The target is a bacterial transcriptional regulator of the GntR family.

Target sequence: MINFDEEIPIYLQIMDFIKKEVVKGKLKGGDKLPSVRELAEMLKVNPNTVQKAYQELEREGITYTLRGIGSFVTQDGKKIEELKKKMAEDVLERFCKDMRDLGFSDEDIIALLQGYLKEVK

Starting binder sequence: DIEEDSPEEFVRRRKEAIGTFGRIAWVFLEDFKRRHGLERLGAAEDEAFMREASQDPEFRRAFELFRAYNPEGDDTYLDD

Computed backbone of the complex, before any changes:
Amino acid sequence: MINFDEEIPIYLQIMDFIKKEVVKGKLKGGDKLPSVRELAEMLKVNPNTVQKAYQELEREGITYTLRGIGSFVTQDGKKIEELKKKMAEDVLERFCKDMRDLGFSDEDIIALLQGYLKEVK
Amino acid sequence: DIEEDSPEEFVRRRKEAIGTFGRIAWVFLEDFKRRHGLERLGAAEDEAFMREASQDPEFRRAFELFRAYNPEGDDTYLDD
Repeated sequence: MINFDEEIPIYLQIMDFIKKEVVKGKLKGGDKLPSVRELAEMLKVNPNTVQKAYQELEREGITYTLRGIGSFVTQDGKKIEELKKKMAEDVLERFCKDMRDLGFSDEDIIALLQGYLKEVK
Repeated sequence: DIEEDSPEEFVRRRKEAIGTFGRIAWVFLEDFKRRHGLERLGAAEDEAFMREASQDPEFRRAFELFRAYNPEGDDTYLDD
């Protein structure tokens, strides 16, 4: 279930959700995505919005489509690795930005993160 | 064929059949695109691909099993 952010285009949020499922391994290479109409019904969005998300995922090489049959997750492992790396970099960029906004130096951020990871199981 | 699986076993078998077809189709699709110098397939190329790939017994078997669990096609692109 996706809780949509009103400030972000819905199709981008659908893409982000699917990309996360792929990099987490919940959707494996060769797995089939729901049909456009099935996903639109589940998310309560316009089917054209889902179609746009699926088209963009295919353009990025995350999925491949057999018309009338289905859209499937790519088996190109290099593409998935690149996606995972990009998503991790985006998380780090946001994290560091937020920590700096709170006034922490780079050295402080590193120490805090190391301490947090040692205490969390 | 009559489905004799429990609901849970049916869901598991359907998922496996779909995934197996997707993985096999990827191999055939990438080979087809490479041999024809294509980045993407339009409707005419999709038909040619399926015709050529279905000559292979492994592809045909996987597709038939996929269709048994997904007898109607999916709307992939509304304006394909």

Every structure here, and every gain, loss or tie in binding, is computed rather than measured.

## Design 1: W26→G

The starting binder is the first parent. Its W26, in helix 1, rests against target Y64, T74, Q75 and D76. With W26→G, predicted affinity is about flat. Glycine only grazes Y64 and Q75, so the large ring seems to add little overall. The parent stays.

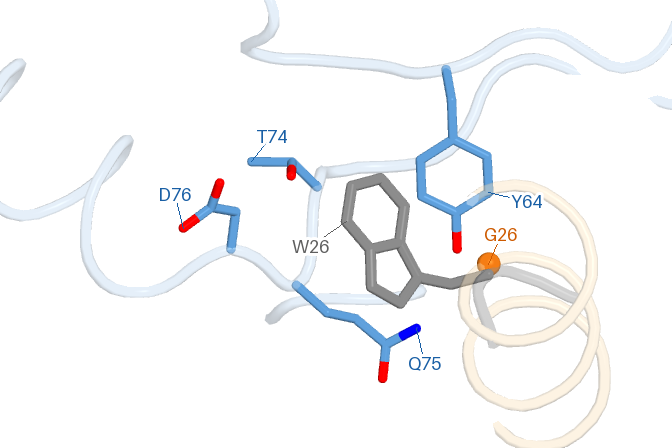
W26→G beside target Y64, T74, Q75 and D76, with the old side chain gray, the new residue orange and target residues blue. In every panel, a dashed line is a polar contact in that particular model; the text follows the consensus of the predictions, so the two can differ.

## Design 2: R40→N

Binder loop residue R40 sits near another positive charge, target R67. Carrying R40→N, the binder is predicted to be far weaker than the parent. It has no reliable bound pose, and the old contacts do not explain the loss.

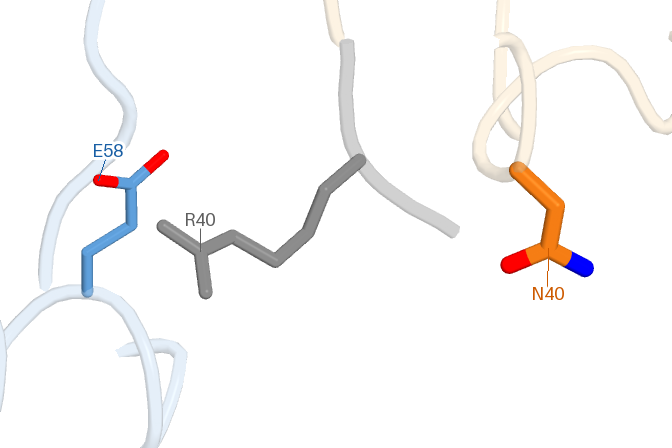
R40→N laid onto the parent's pose, with target E58.

## Design 3: F49→I + D75→I

Binder F49, in helix 2, contacts target L66, while D75, in the C-terminal loop, forms a salt bridge with target R37. The pair F49→I + D75→I worsens modelled binding. I49 only brushes L66, and I75 only brushes target V36. Binder T76 loses its hold on target R67 and G68, though binder F21 reaches target I69. Reduced packing and the missing charge pair could each contribute.

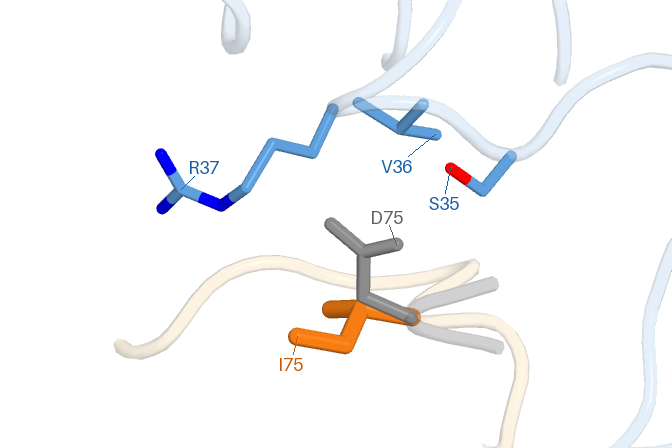
D75→I beside target S35, V36 and R37.

## Design 4: G22→D + D79→N

Binder G22, in helix 1, hydrogen-bonds through its backbone to target Y64, and loop residue D79 has no lasting target contact. For G22→D + D79→N, predicted affinity is sharply down. No dependable pose emerges. Aspartate may not fit where glycine lets the helix approach closely, but neither edit is tested alone.

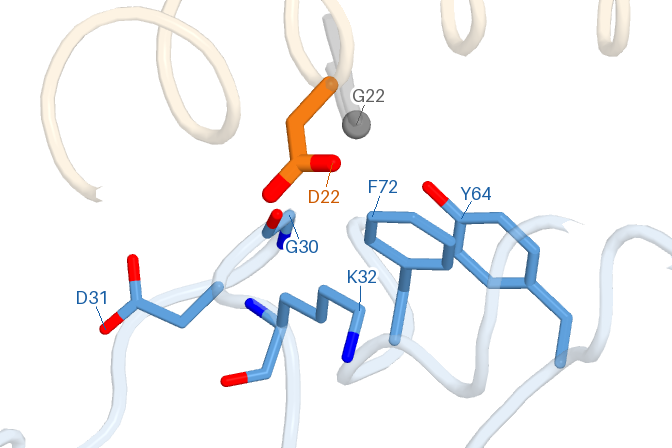
G22→D among target G30, D31, K32, Y64 and F72.

## Design 5: G42→N + D46→Q

Binder loop residue G42 grazes target R67, and D46, in helix 2, forms a salt bridge with that arginine. Carrying G42→N + D46→Q, the binder is expected to be stronger, and it becomes the new parent.

Q46 lies against target L66 and R67 and hydrogen-bonds to the backbone of T65 and R67. N42 makes no steady contact, and binder R40 now sits near the like-charged target R59. Glutamine is longer than aspartate and can donate hydrogen bonds, which may outweigh the lost salt bridge, although the two edits cannot be separated.

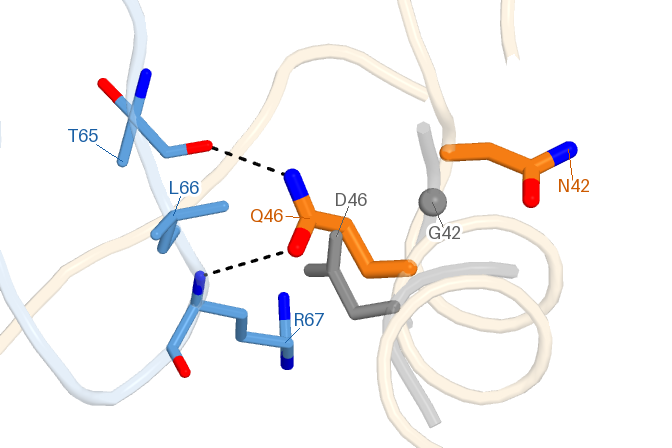
G42→N + D46→Q beside target T65, L66 and R67.

## Design 6: F63→H + L78→Q

In the parent, F63 of helix 3 leans on target I69, and loop residue L78 skims target R67. Combining F63→H + L78→Q lowers predicted binding. H63 still meets I69, while Q78 makes only glancing contacts. Binder T76 loses target T65, R67 and G68, while binder F21 and G22 gain contacts with target I69 and Q75, respectively. A more polar ring on I69 or a loosened loop may be the cost.

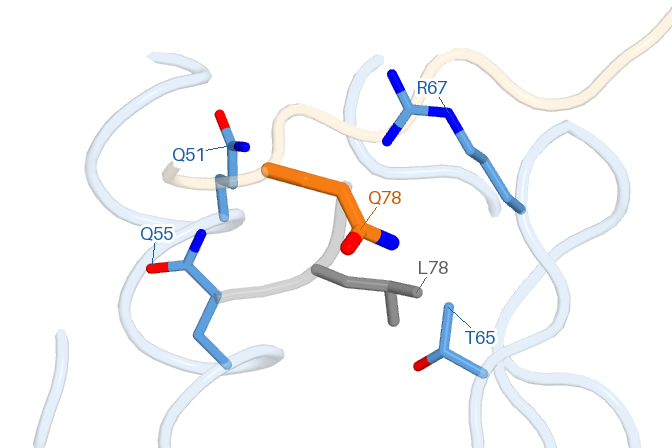
L78→Q with target Q51, Q55, T65 and R67, the parent laid onto the new pose.

## Design 7: W26→D + M50→D

Binder W26 covers target Y64, Q75 and D76, and M50, in helix 2, touches target I69. With W26→D + M50→D, computed affinity is far lower. The binder cannot be placed with confidence. One new carboxylate would face the acidic D76 and the other the nonpolar I69, so either could be responsible.

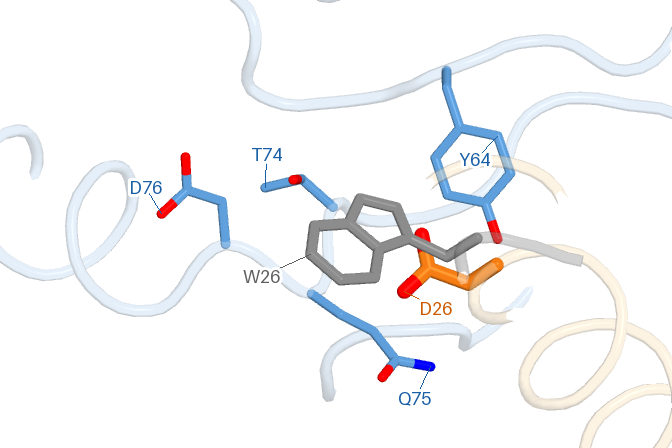
W26→D beside target Y64, T74, Q75 and D76.

## Design 8: R23→N

Binder R23, in helix 1, lies along target Q75 and hydrogen-bonds to it through the backbone. Carrying R23→N, the binder is predicted to be weaker than the parent. Asparagine makes a hydrogen bond to Q75 but loses the packing, which suggests that arginine's length is useful.

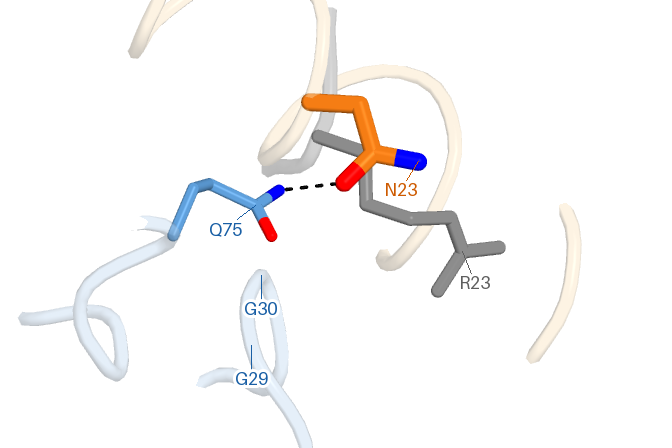
R23→N beside target G29, G30 and Q75.

## Design 9: D1→G + E47→R

Neither D1, at the binder's N-terminus, nor E47, in helix 2, has a steady target contact. Together, D1→G + E47→R improve modelled binding, and both are carried forward.

The new residues also stay off the interface. Elsewhere, binder D75 gains a hydrogen bond to the backbone of target R37, and binder R40 is no longer near target R59. The edits make the binder less negative and may act indirectly, but the contacts give no clear cause.

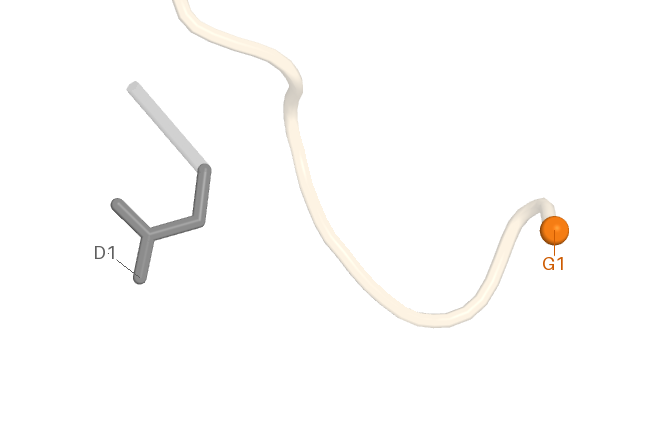
D1→G with the parent laid onto the new pose and no target residue near enough to draw.

## Design 10: G22→Y + Y77→I

Binder G22 makes its backbone bond to target Y64. Binder loop residue Y77 nestles among target Q51, Y54, Q55, E58 and T65, hydrogen-bonding to Q51 and E58. For G22→Y + Y77→I, predicted affinity drops steeply. No trustworthy pose is found. Tyrosine may crowd position 22, and isoleucine lacks the ring and hydroxyl that appear to suit position 77.

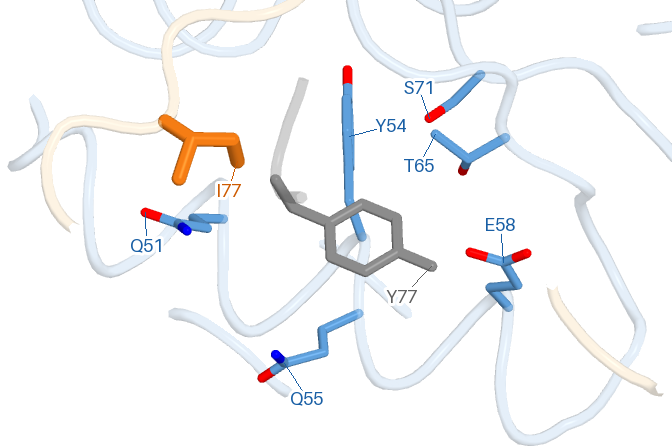
Y77→I laid onto the parent's pose, among target Q51, Y54, Q55, E58 and T65.

## Design 11: A43→E

Binder A43, in helix 2, just reaches target R67. Carrying A43→E, the binder is expected to be weaker than the parent. Glutamate settles against R67 without forming a salt bridge. Binder R40, Q46 and Y77 gain contacts, but the C-terminal loop loses others with target R37, G68 and Q51. That rearrangement may cost more than it returns.

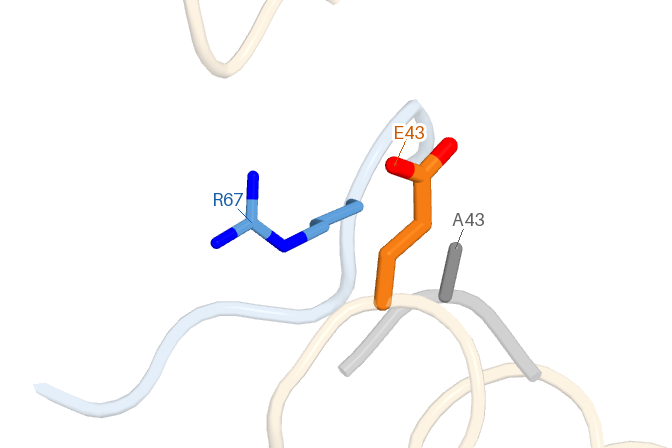
A43→E beside target R67.

## Design 12: W26→F + L41→G

Binder W26 contacts target Y64, Q75 and D76, and the backbone of loop residue L41 hydrogen-bonds to target R67. The pair W26→F + L41→G greatly worsens predicted binding.

F26 keeps the tryptophan's partners, but G41 loses the hydrogen bond. The C-terminal loop sheds contacts with target R37, G68 and E58 while adding packing on Q51. Since position 26 tolerates even glycine, extra flexibility at 41 is the likelier cause, though that edit is not isolated.

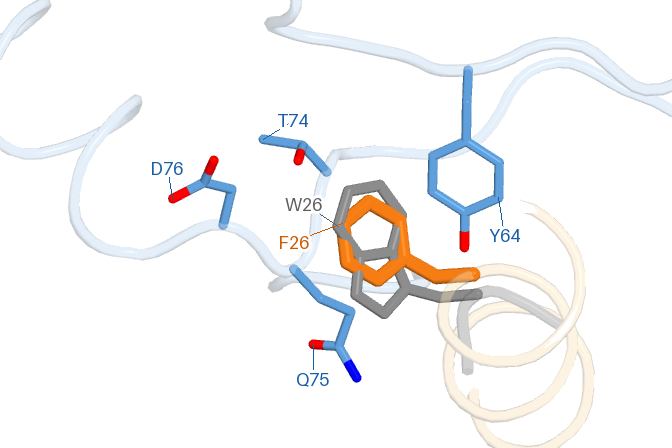
W26→F beside target Y64, T74, Q75 and D76.

## Design 13: I18→N

Binder I18, in helix 1, sits against target K32. With I18→N, predicted affinity is up, and this design becomes the parent. N18 keeps the K32 contact, and binder R23 gains a hydrogen bond to the backbone of target G29, although some loop packing on target G68 and E58 is lost. An amide plausibly suits the lysine's polar surroundings better than a branched hydrocarbon does.

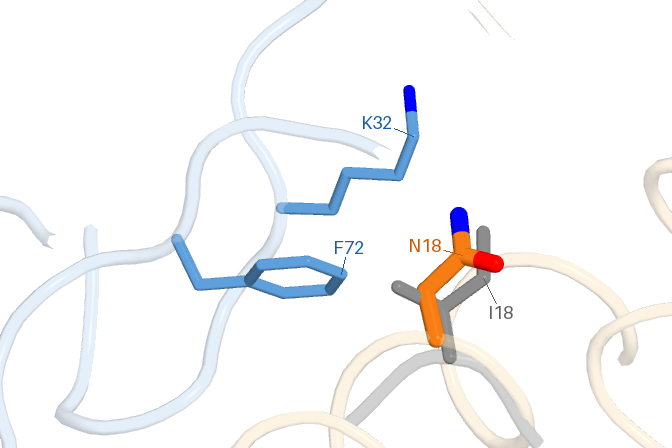
I18→N beside target K32 and F72.

## Design 14: A25→L + F49→Y

Binder A25, in helix 1, lightly touches target Y64 and L66, and binder F49 rests on that same leucine. Carrying A25→L + F49→Y, the binder is modelled as weaker than the parent. L25 presses on target Y64, L66 and F72, and Y49 keeps L66. However, binder F21 and F63 lose target L66 and I69, respectively, so the added bulk may displace existing packing.

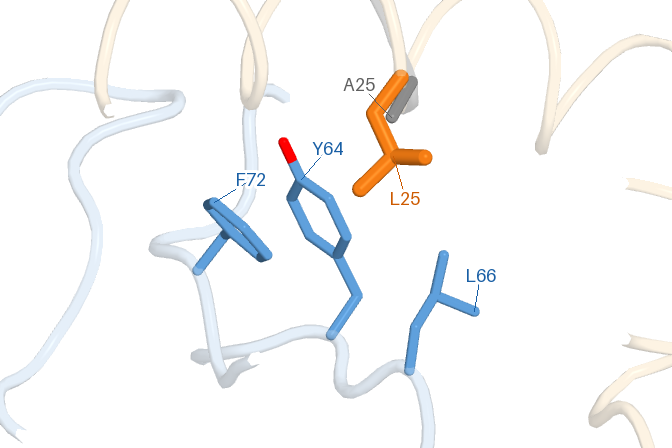
A25→L beside target Y64, L66 and F72.

## Design 15: R23→E + D75→S

Binder R23 now forms a salt bridge with target D31 and also contacts G29 and Q75. Binder D75 pairs with target R37. Making R23→E + D75→S reduces computed binding. E23 retains only Q75, and S75 merely skims target V36. Both salt bridges vanish, a likely reason for the decline, though their shares are unknown.

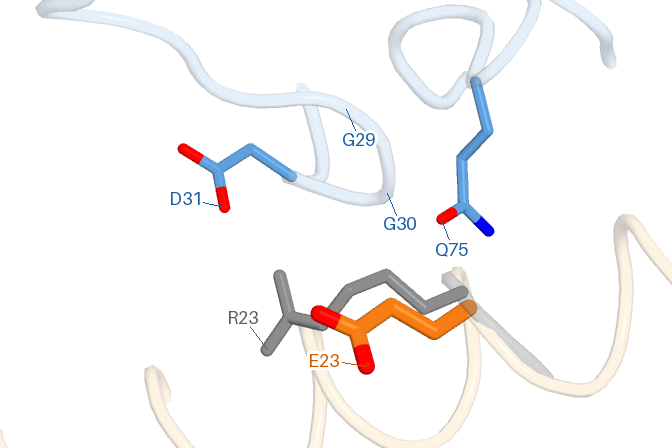
R23→E beside target G29, G30, D31 and Q75.

## Design 16: F21→W

Binder F21, in helix 1, spans target L66 and F72. For F21→W, predicted affinity is down. Tryptophan keeps F72 but loses L66, which binder L29 now touches. The larger ring probably fits this nonpolar patch less well.

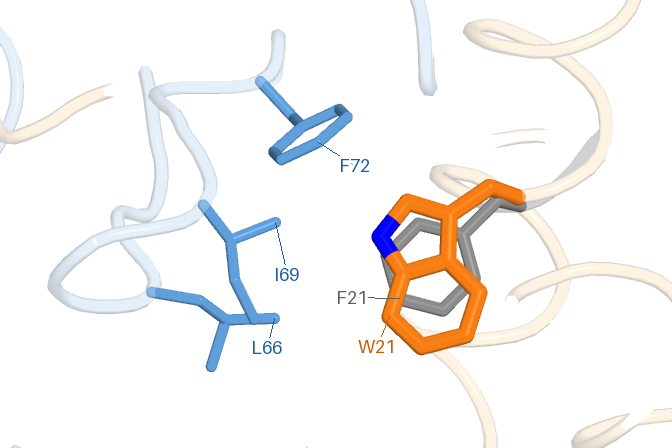
F21→W beside target L66, I69 and F72.

## Design 17: G22→Y + M50→V

Binder G22 hydrogen-bonds to target Y64, and binder M50 meets target I69. Carrying G22→Y + M50→V, the binder is predicted to be far weaker than the parent. Its pose is unresolved, as in every design that replaces G22. This points to crowding there, although valine's shorter reach may also matter.

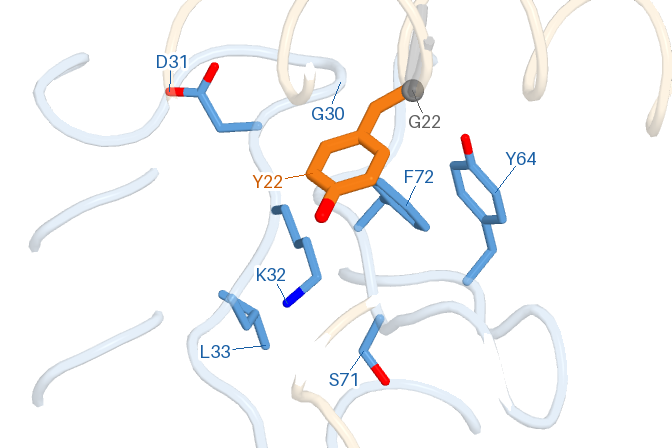
G22→Y laid onto the parent's pose, with target residues including D31, K32, Y64 and F72.

## The best design and what the target wants

Design 13 is the best overall, carrying D1→G + I18→N + G42→N + D46→Q + E47→R. It is predicted to bind far better than the start, with a confidently modelled interface.

Final binder sequence: GIEEDSPEEFVRRRKEANGTFGRIAWVFLEDFKRRHGLERLNAAEQRAFMREASQDPEFRRAFELFRAYNPEGDDTYLDD

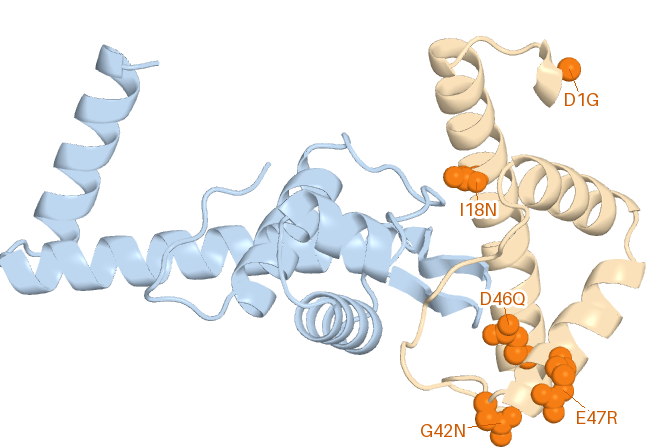
The final complex, with the target pale blue, the binder pale orange and side chains that differ from the start as orange spheres.

The predictions favor a snug nonpolar face over target Y64, L66, I69 and F72, supplied by binder F21, L29, F49, M50, F63 and F66. Glycine appears to suit position 22, whereas W26 touches a broad patch yet seems dispensable.

Around that face, they favor polar partners: asparagine at 18 beside target K32, arginine at 23 toward target G29, D31 and Q75, and glutamine at 46 (tested only with N42) against the backbone of target R67. In the C-terminal loop, the best model pairs the acidic D74 and D75 with target K32 and R37, and hydrogen-bonds T76 and Y77 to target G68 and E58.

They disfavor extra bulk or polarity in the nonpolar face, replacement of G22, and loss of the salt bridges at 23 and 75. Binder positions 40, 41 and 43 also call for caution, since designs that edit them lose predicted affinity despite their sparse target contacts.